# Fitting a nanobody to a DNA methyltransferase

How do you grip a surface where oily and aromatic side chains sit beside glycine-rich loops? The side chains need close-fitting cover, while the exposed backbone needs hydrogen bonds to replace any water pushed aside. That is the problem at this site on 6-O-methylguanine DNA methyltransferase from Chloroflexales. Every structure and outcome here is computed, and none is measured.

Target, possibly one domain of the protein: MDVTPPLYARIYLLCGQIPSGMVTSYGDVAAMVGGGCDARTVGEALRAIGEHAPDVPWQRIVSQDGVISTRGLEQRRLLESEGVAFDRRARVLMLYHRWGGPGAEFAAAHRFGPPPPHDDAPEQLELF

Starting nanobody: QVQLQESGGGLVQAGGSLRLSCAASGSSGSIDIAGWYRQAPGKQREFVAISVEGKGNYAGSVKGRFTISRDNAKNTVYLQMNSLEPEDTAVYYCNVEISSRIYWGQGTQVTVSA

In silico complex, binder last:
Amino acid sequence: MDVTPPLYARIYLLCGQIPSGMVTSYGDVAAMVGGGCDARTVGEALRAIGEHAPDVPWQRIVSQDGVISTRGLEQRRLLESEGVAFDRRARVLMLYHRWGGPGAEFAAAHRFGPPPPHDDAPEQLELF
Amino acid sequence: QVQLQESGGGLVQAGGSLRLSCAASGSSGSIDIAGWYRQAPGKQREFVAISVEGKGNYAGSVKGRFTISRDNAKNTVYLQMNSLEPEDTAVYYCNVEISSRIYWGQGTQVTVSA
Repeated sequence: MDVTPPLYARIYLLCGQIPSGMVTSYGDVAAMVGGGCDARTVGEALRAIGEHAPDVPWQRIVSQDGVISTRGLEQRRLLESEGVAFDRRARVLMLYHRWGGPGAEFAAAHRFGPPPPHDDAPEQLELF
Repeated sequence: QVQLQESGGGLVQAGGSLRLSCAASGSSGSIDIAGWYRQAPGKQREFVAISVEGKGNYAGSVKGRFTISRDNAKNTVYLQMNSLEPEDTAVYYCNVEISSRIYWGQGTQVTVSA
């Protein structure tokens, strides 16, 4: 069993903060982790979970457009058990389930950045 | 201009019930998708329920206790909350999608005492 790479450990720590019923993207995780992390590295870390961090909620990480993996029958089942809704093309409804990032104290304590803004929606969002 | 008015929050003892309402005004369109979220002090906002095509989906912690519904004639979304627990204490927010635009309410406080 290999020692967990430091970058993977940061990815796992952040992903552990995603609440049930919420999701984020590989790219959003990479942006919050920082330090040159990219979406590919996040995917590699998640593929290695069983050896390093079996309790990380890997199912809550999807593509930017809400696409789940090609082996995603288990991923979809887990997300549906958490209340995550899918559209007619079997994509997660990202506008309703996208995670807004860890709490500010957690982010500061562990040096995570904010999630990137999501401006791919054609509609206006009303602020609270 | 669409505005959401949330109501129905308050103080209730454990085991009790509340019904939250979220009324949309200022639009001629009907609600396509509606959701409820909550945020406790010091915690992240979390998903509670969503209504898509007349079907409710629920977070595991509230399944069997909470029911989302809506009255399209009134452009109003409801969250019926039964068997409330202290862990349900939070500010509850609704959102709705009307004419491909998403709107958020200002929140209503729910406090469940032991």

Numbering runs sequentially along each chain, without an antibody scheme. At the start, binder I33, Y37, I50, N95, E97 and I102 surround Y96, in a target helix, while binder F47 lies against target G21, M22, G83 and H97. Each mutant is made from the running best and compared with it. All mutations are in the binder.

1. Q: Is I102Y, in CDR3, likely to hurt the interaction? A: Yes, it is predicted to. Isoleucine rests against both L95 and Y96 of the target, whereas tyrosine keeps only L95. A rigid ring may follow this surface less well than a branched aliphatic chain.

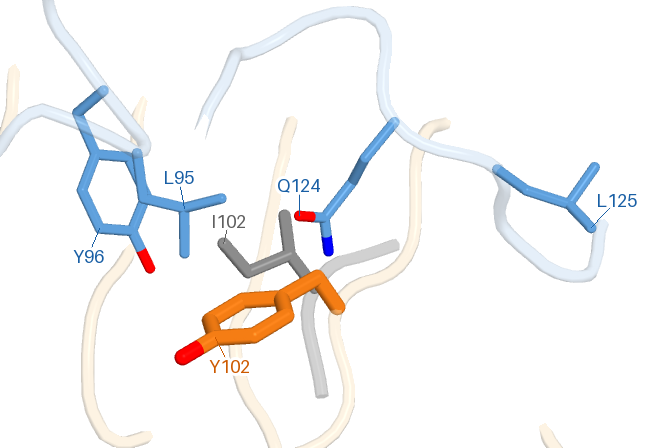
I102Y near target L95 and Y96, with the old side chain gray, the new one orange and target residues blue. Each close-up shows one of several predicted models, with close polar atoms joined by dashes; the text counts only contacts that most of the models share.

2. Q: Does I102F gain or lose affinity? A: It loses predicted affinity. Phenylalanine also holds target L95 and gives up Y96. Since it has no hydroxyl, the ring is the likelier problem in both mutants.

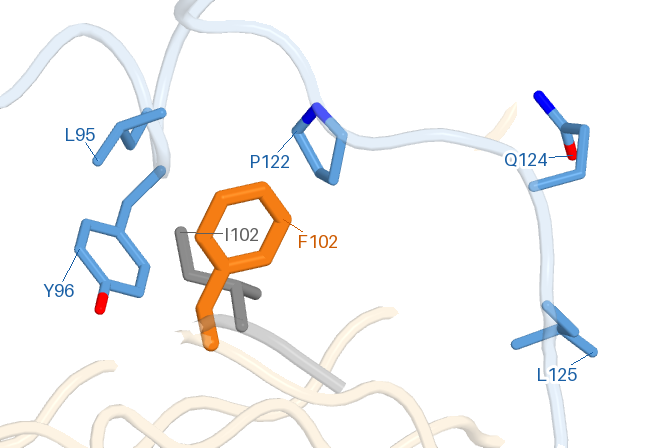
I102F beside target L95 and Y96.

3. Q: Is Y103H, in CDR3, a gain-of-affinity mutation? A: No, predicted affinity is about the same. Neither side chain makes lasting contact with the target, which may explain the indifference. Binder R45 picks up target F128, to no clear benefit. The starting design remains the running best.

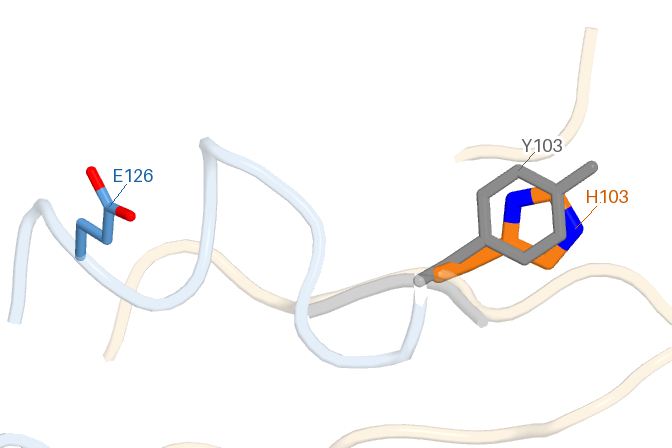
Y103H with target E126.

4. Q: Should we expect E97Y/I102L, both in CDR3, to weaken binding? A: Yes, it is predicted to be weaker. Binder E97 had hydrogen-bonded to target Y96, and I102 had covered L95 and Y96. The mutant cannot be placed reliably, so its contacts are unknown and neither mutation can be singled out.

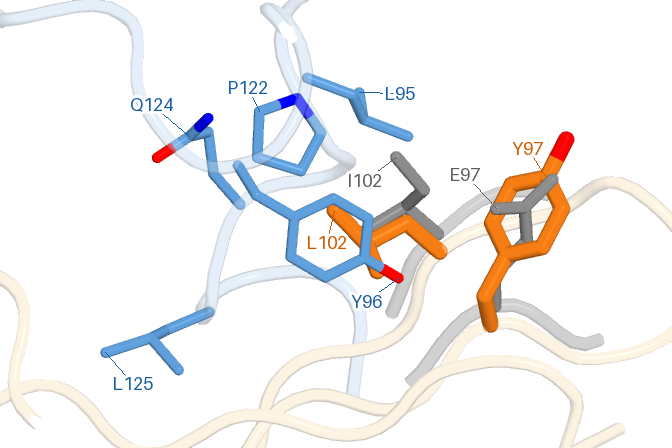
E97Y/I102L around target L95 and Y96.

5. Q: Which way does affinity move with S100N/I102N in CDR3? A: Down, in the prediction. Position 100 has no stable contact before or after. Binder N102 keeps target L95 and swaps packing on Y96 for a hydrogen bond, while binder E97 loses its own bond to Y96. The new polar contact may not repay those losses.

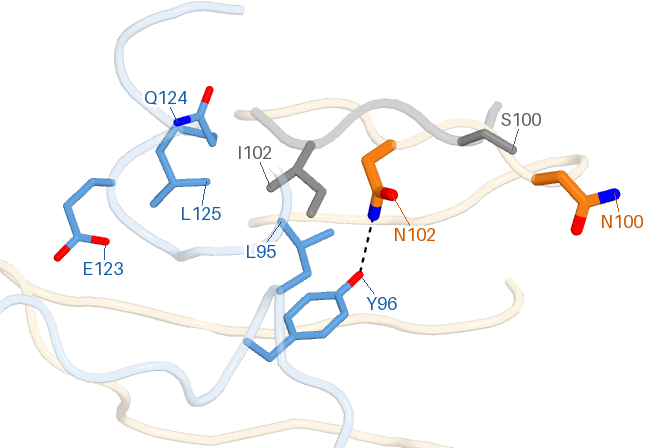
S100N/I102N with target L95 and Y96.

6. Q: Does I50F/S100A, spanning CDR2 and CDR3, improve affinity? A: No, predicted affinity falls sharply. Binder I50 had nestled against target A85 and Y96, and the mutant has no dependable binding pose. Crowding by the ring is plausible, since S100 had no lasting contact, but the mutations are not separated.

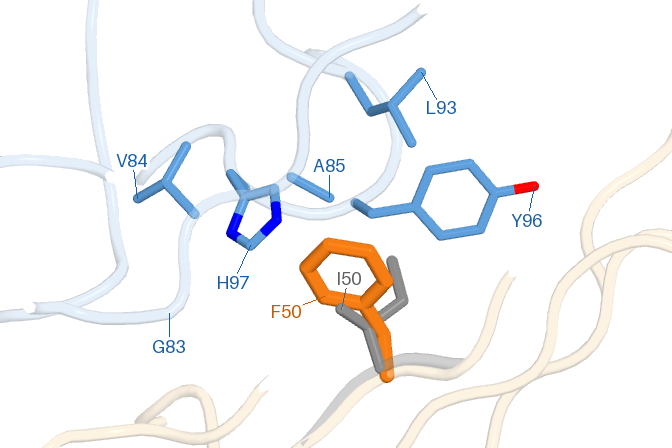
I50F near target A85 and Y96, with the mutant laid onto the earlier design's pose.

7. Q: Is I50L/V52I, both in CDR2, likely to harm the interaction? A: No, it is predicted to help, and becomes the running best. Binder L50 keeps target Y96 but releases A85. Position 52 goes from grazing target A85 and L93 to grazing only L93, and the salt bridge from binder E53 to target R88 disappears. These contacts do not explain the gain.

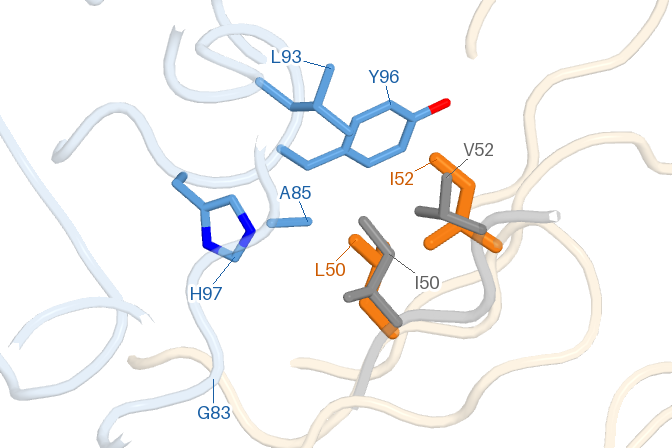
I50L/V52I among target A85, L93 and Y96.

8. Q: Does A59P/I102R gain or lose affinity? A: It gains predicted affinity, and both mutations carry forward. In CDR2, A59 only brushed target E82, whereas proline sits against S20 in a target loop. Binder R102 keeps both L95 and Y96, as isoleucine did. Proline may steady the backbone, and arginine's flexible hydrocarbon stem may suit the helix, but the credit cannot be divided.

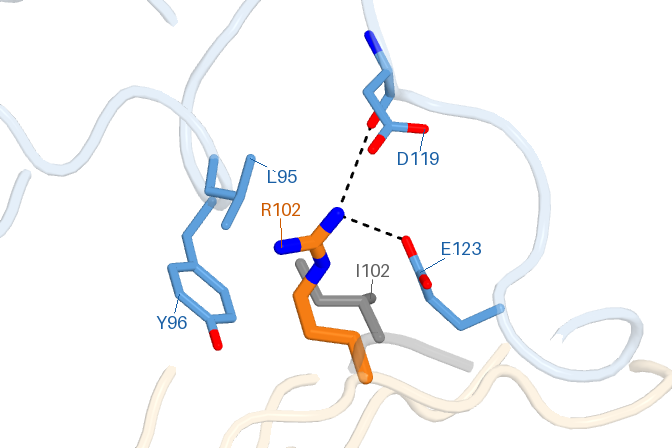
I102R beside target L95 and Y96.

9. Q: Does the reversion L50I raise affinity? A: No, it causes a large predicted loss. Both isomers touch target Y96, and binder Q44 even adds packing and a hydrogen bond with target W99, so the contacts give no explanation. Leucine branches farther from the backbone, which may fit better. This single mutation shows that L50 matters in the current design.

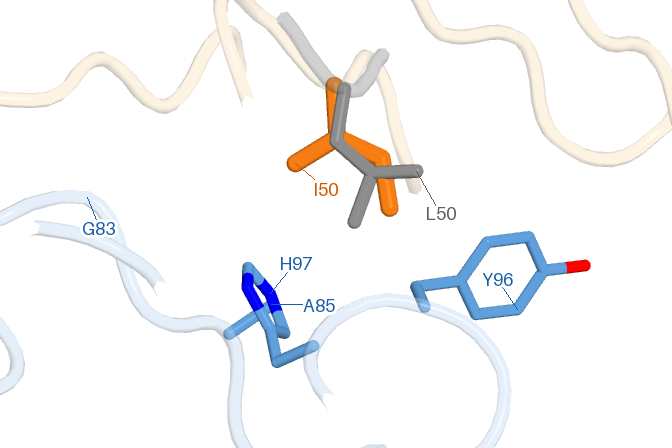
L50I near target A85 and Y96.

10. Q: Would E97M/R101E, in CDR3, hurt the interaction? A: Yes, according to the prediction. Methionine cannot reproduce glutamate's hydrogen bond to target Y96; it leans on target L125 instead, and the binder shifts. Position 101 has no steady partner either way. The lost bond is the natural suspect, though the charge reversal could contribute.

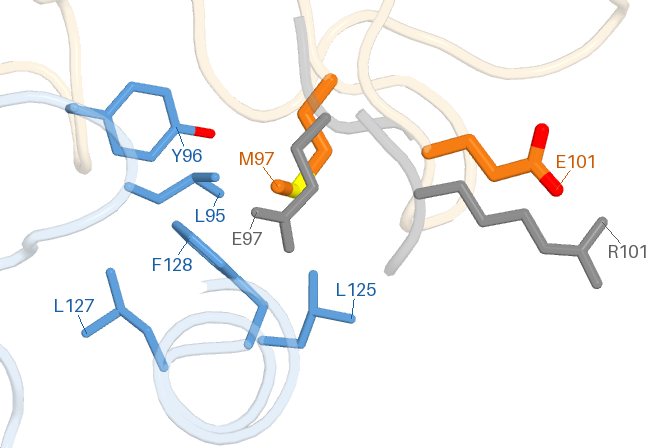
E97M/R101E with target Y96 and L125.

11. Q: What happens to affinity with L50W/N95D? A: It is predicted to drop steeply. Binder L50 had pressed against target Y96, with N95 of CDR3 just skimming it. No trustworthy pose emerges for the mutant. Tryptophan's bulk or a new charge near the target ring could be responsible.

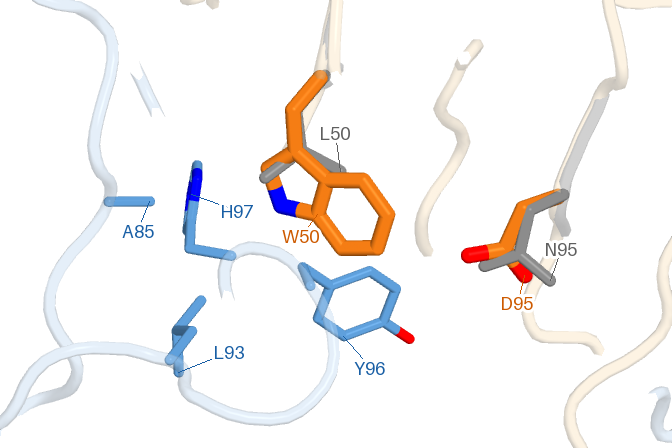
L50W/N95D near target Y96, with the mutant laid onto the earlier design's pose.

12. Q: Is L50V/Y58F, in CDR2, an affinity gain? A: No, predicted affinity is much lower. Valine still reaches target Y96, but position 58 loses its backbone hydrogen bond to G83 and only skims E82 and G83. The binder shifts, gaining contacts with target L93, L95 and G101 while losing those with S20, M22 and S81. Valine branches early, like isoleucine, and may share its poorer fit, though Y58F could also matter.

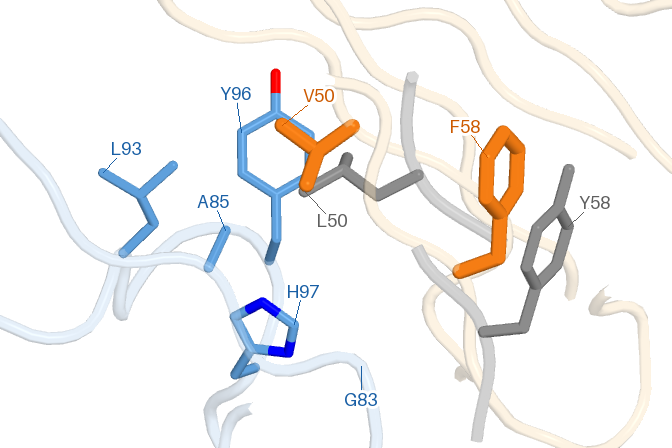
L50V/Y58F with target G83 and Y96.

13. Q: Is L50I/P59A likely to weaken the interaction? A: Yes, the predicted weakening is large. Position 50 still meets target Y96, while alanine turns proline's packing on S20 into light touches on S20 and E82. L50I alone already fares much worse, so this says little about proline's worth.

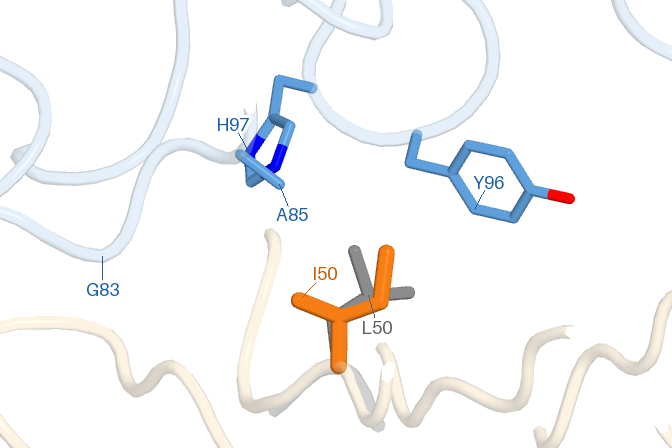
L50I beside target A85 and Y96.

14. Q: Does L50Y/R102G gain or lose affinity? A: It loses heavily in the prediction, with no reliable pose. Both original side chains had lain against target Y96, and R102 also covered L95. Tyrosine may crowd one spot while glycine leaves the other bare, and either could account for the loss.

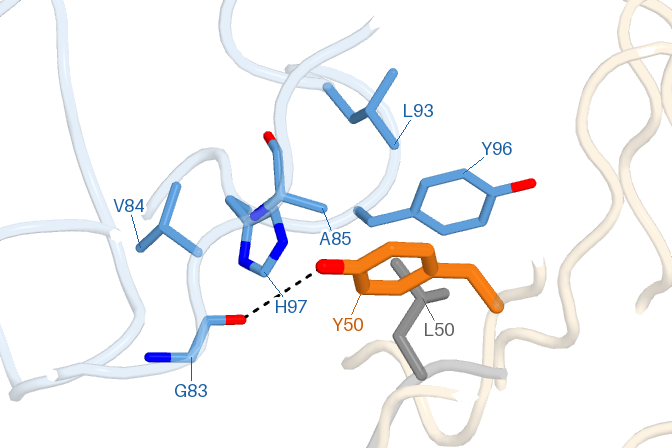
L50Y near target A85 and Y96.

15. Q: Does R101Y/R102H strengthen binding? A: No, predicted binding is weaker. Position 101 still has no lasting contact. Histidine keeps target L95 and Y96 and adds L125, but binder E97 loses its hydrogen bond to Y96. The extra packing may be a poor trade for that bond.

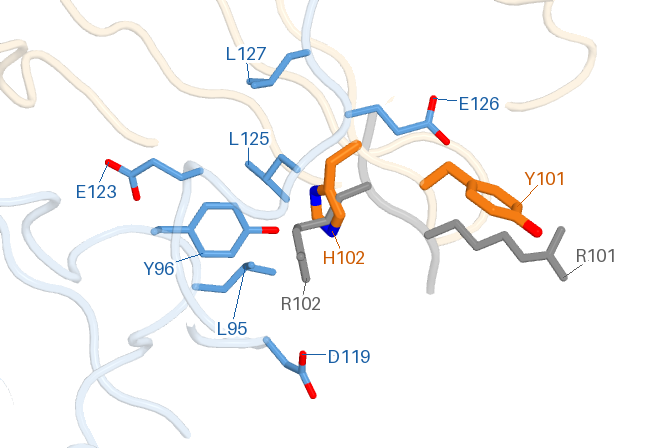
R101Y/R102H with target L95, Y96 and L125.

16. Q: Is N57R, in CDR2, likely to hurt the interaction? A: No, it is predicted to help, and it is kept. Asparagine rested on target G83 alone, while arginine extends to A85. The backbone of binder G60 also gains a hydrogen bond to target S20. No salt bridge appears, so arginine's reach may matter more than its charge.

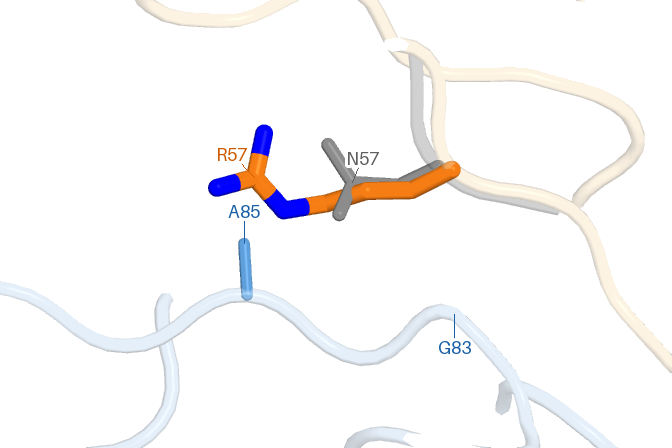
N57R beside target G83 and A85.

The overall best design carries I50L/V52I/N57R/A59P/I102R. It is predicted to bind far better than the start, with a confidently modelled interface.

Final sequence: QVQLQESGGGLVQAGGSLRLSCAASGSSGSIDIAGWYRQAPGKQREFVALSIEGKGRYPGSVKGRFTISRDNAKNTVYLQMNSLEPEDTAVYYCNVEISSRRYWGQGTQVTVSA

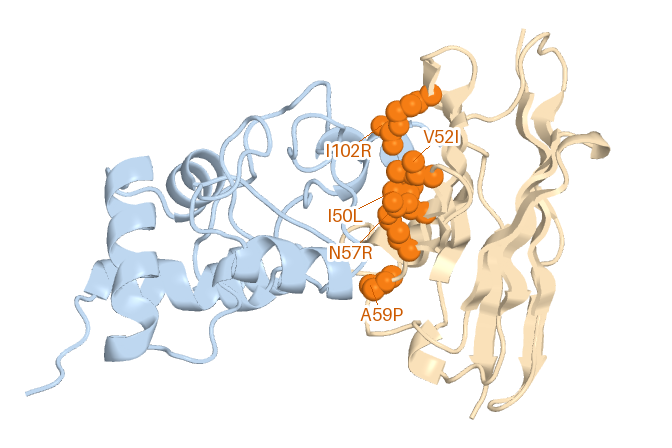
The final complex, with the target pale blue, the binder pale orange and side chains that differ from the start as orange spheres.

So what does this target want? The predictions favor a binder built around target Y96. Binder I33, Y37, L50 and R102 pack against it, E97 hydrogen-bonds to it, and Y37 bonds to its backbone. Position 50 prefers leucine. Position 102 does well with a long, flexible arginine, which in the final model covers target L95 and Y96 and bonds to the L95 backbone.

Around that center, the favored design has aromatic F47 against target G21, M22, G83 and H97, a long side chain at 57 across G83 and A85, and P59 and the G60 backbone meeting S20. At the edges, binder Q44 lies on target G100 and G101, and W104 on P122 and Q124.

The predictions argue against returning to isoleucine at 50, putting rings at 102, or disturbing the hydrogen bond from E97. Valine and aromatics at 50 also look risky, although they appear only alongside other mutations.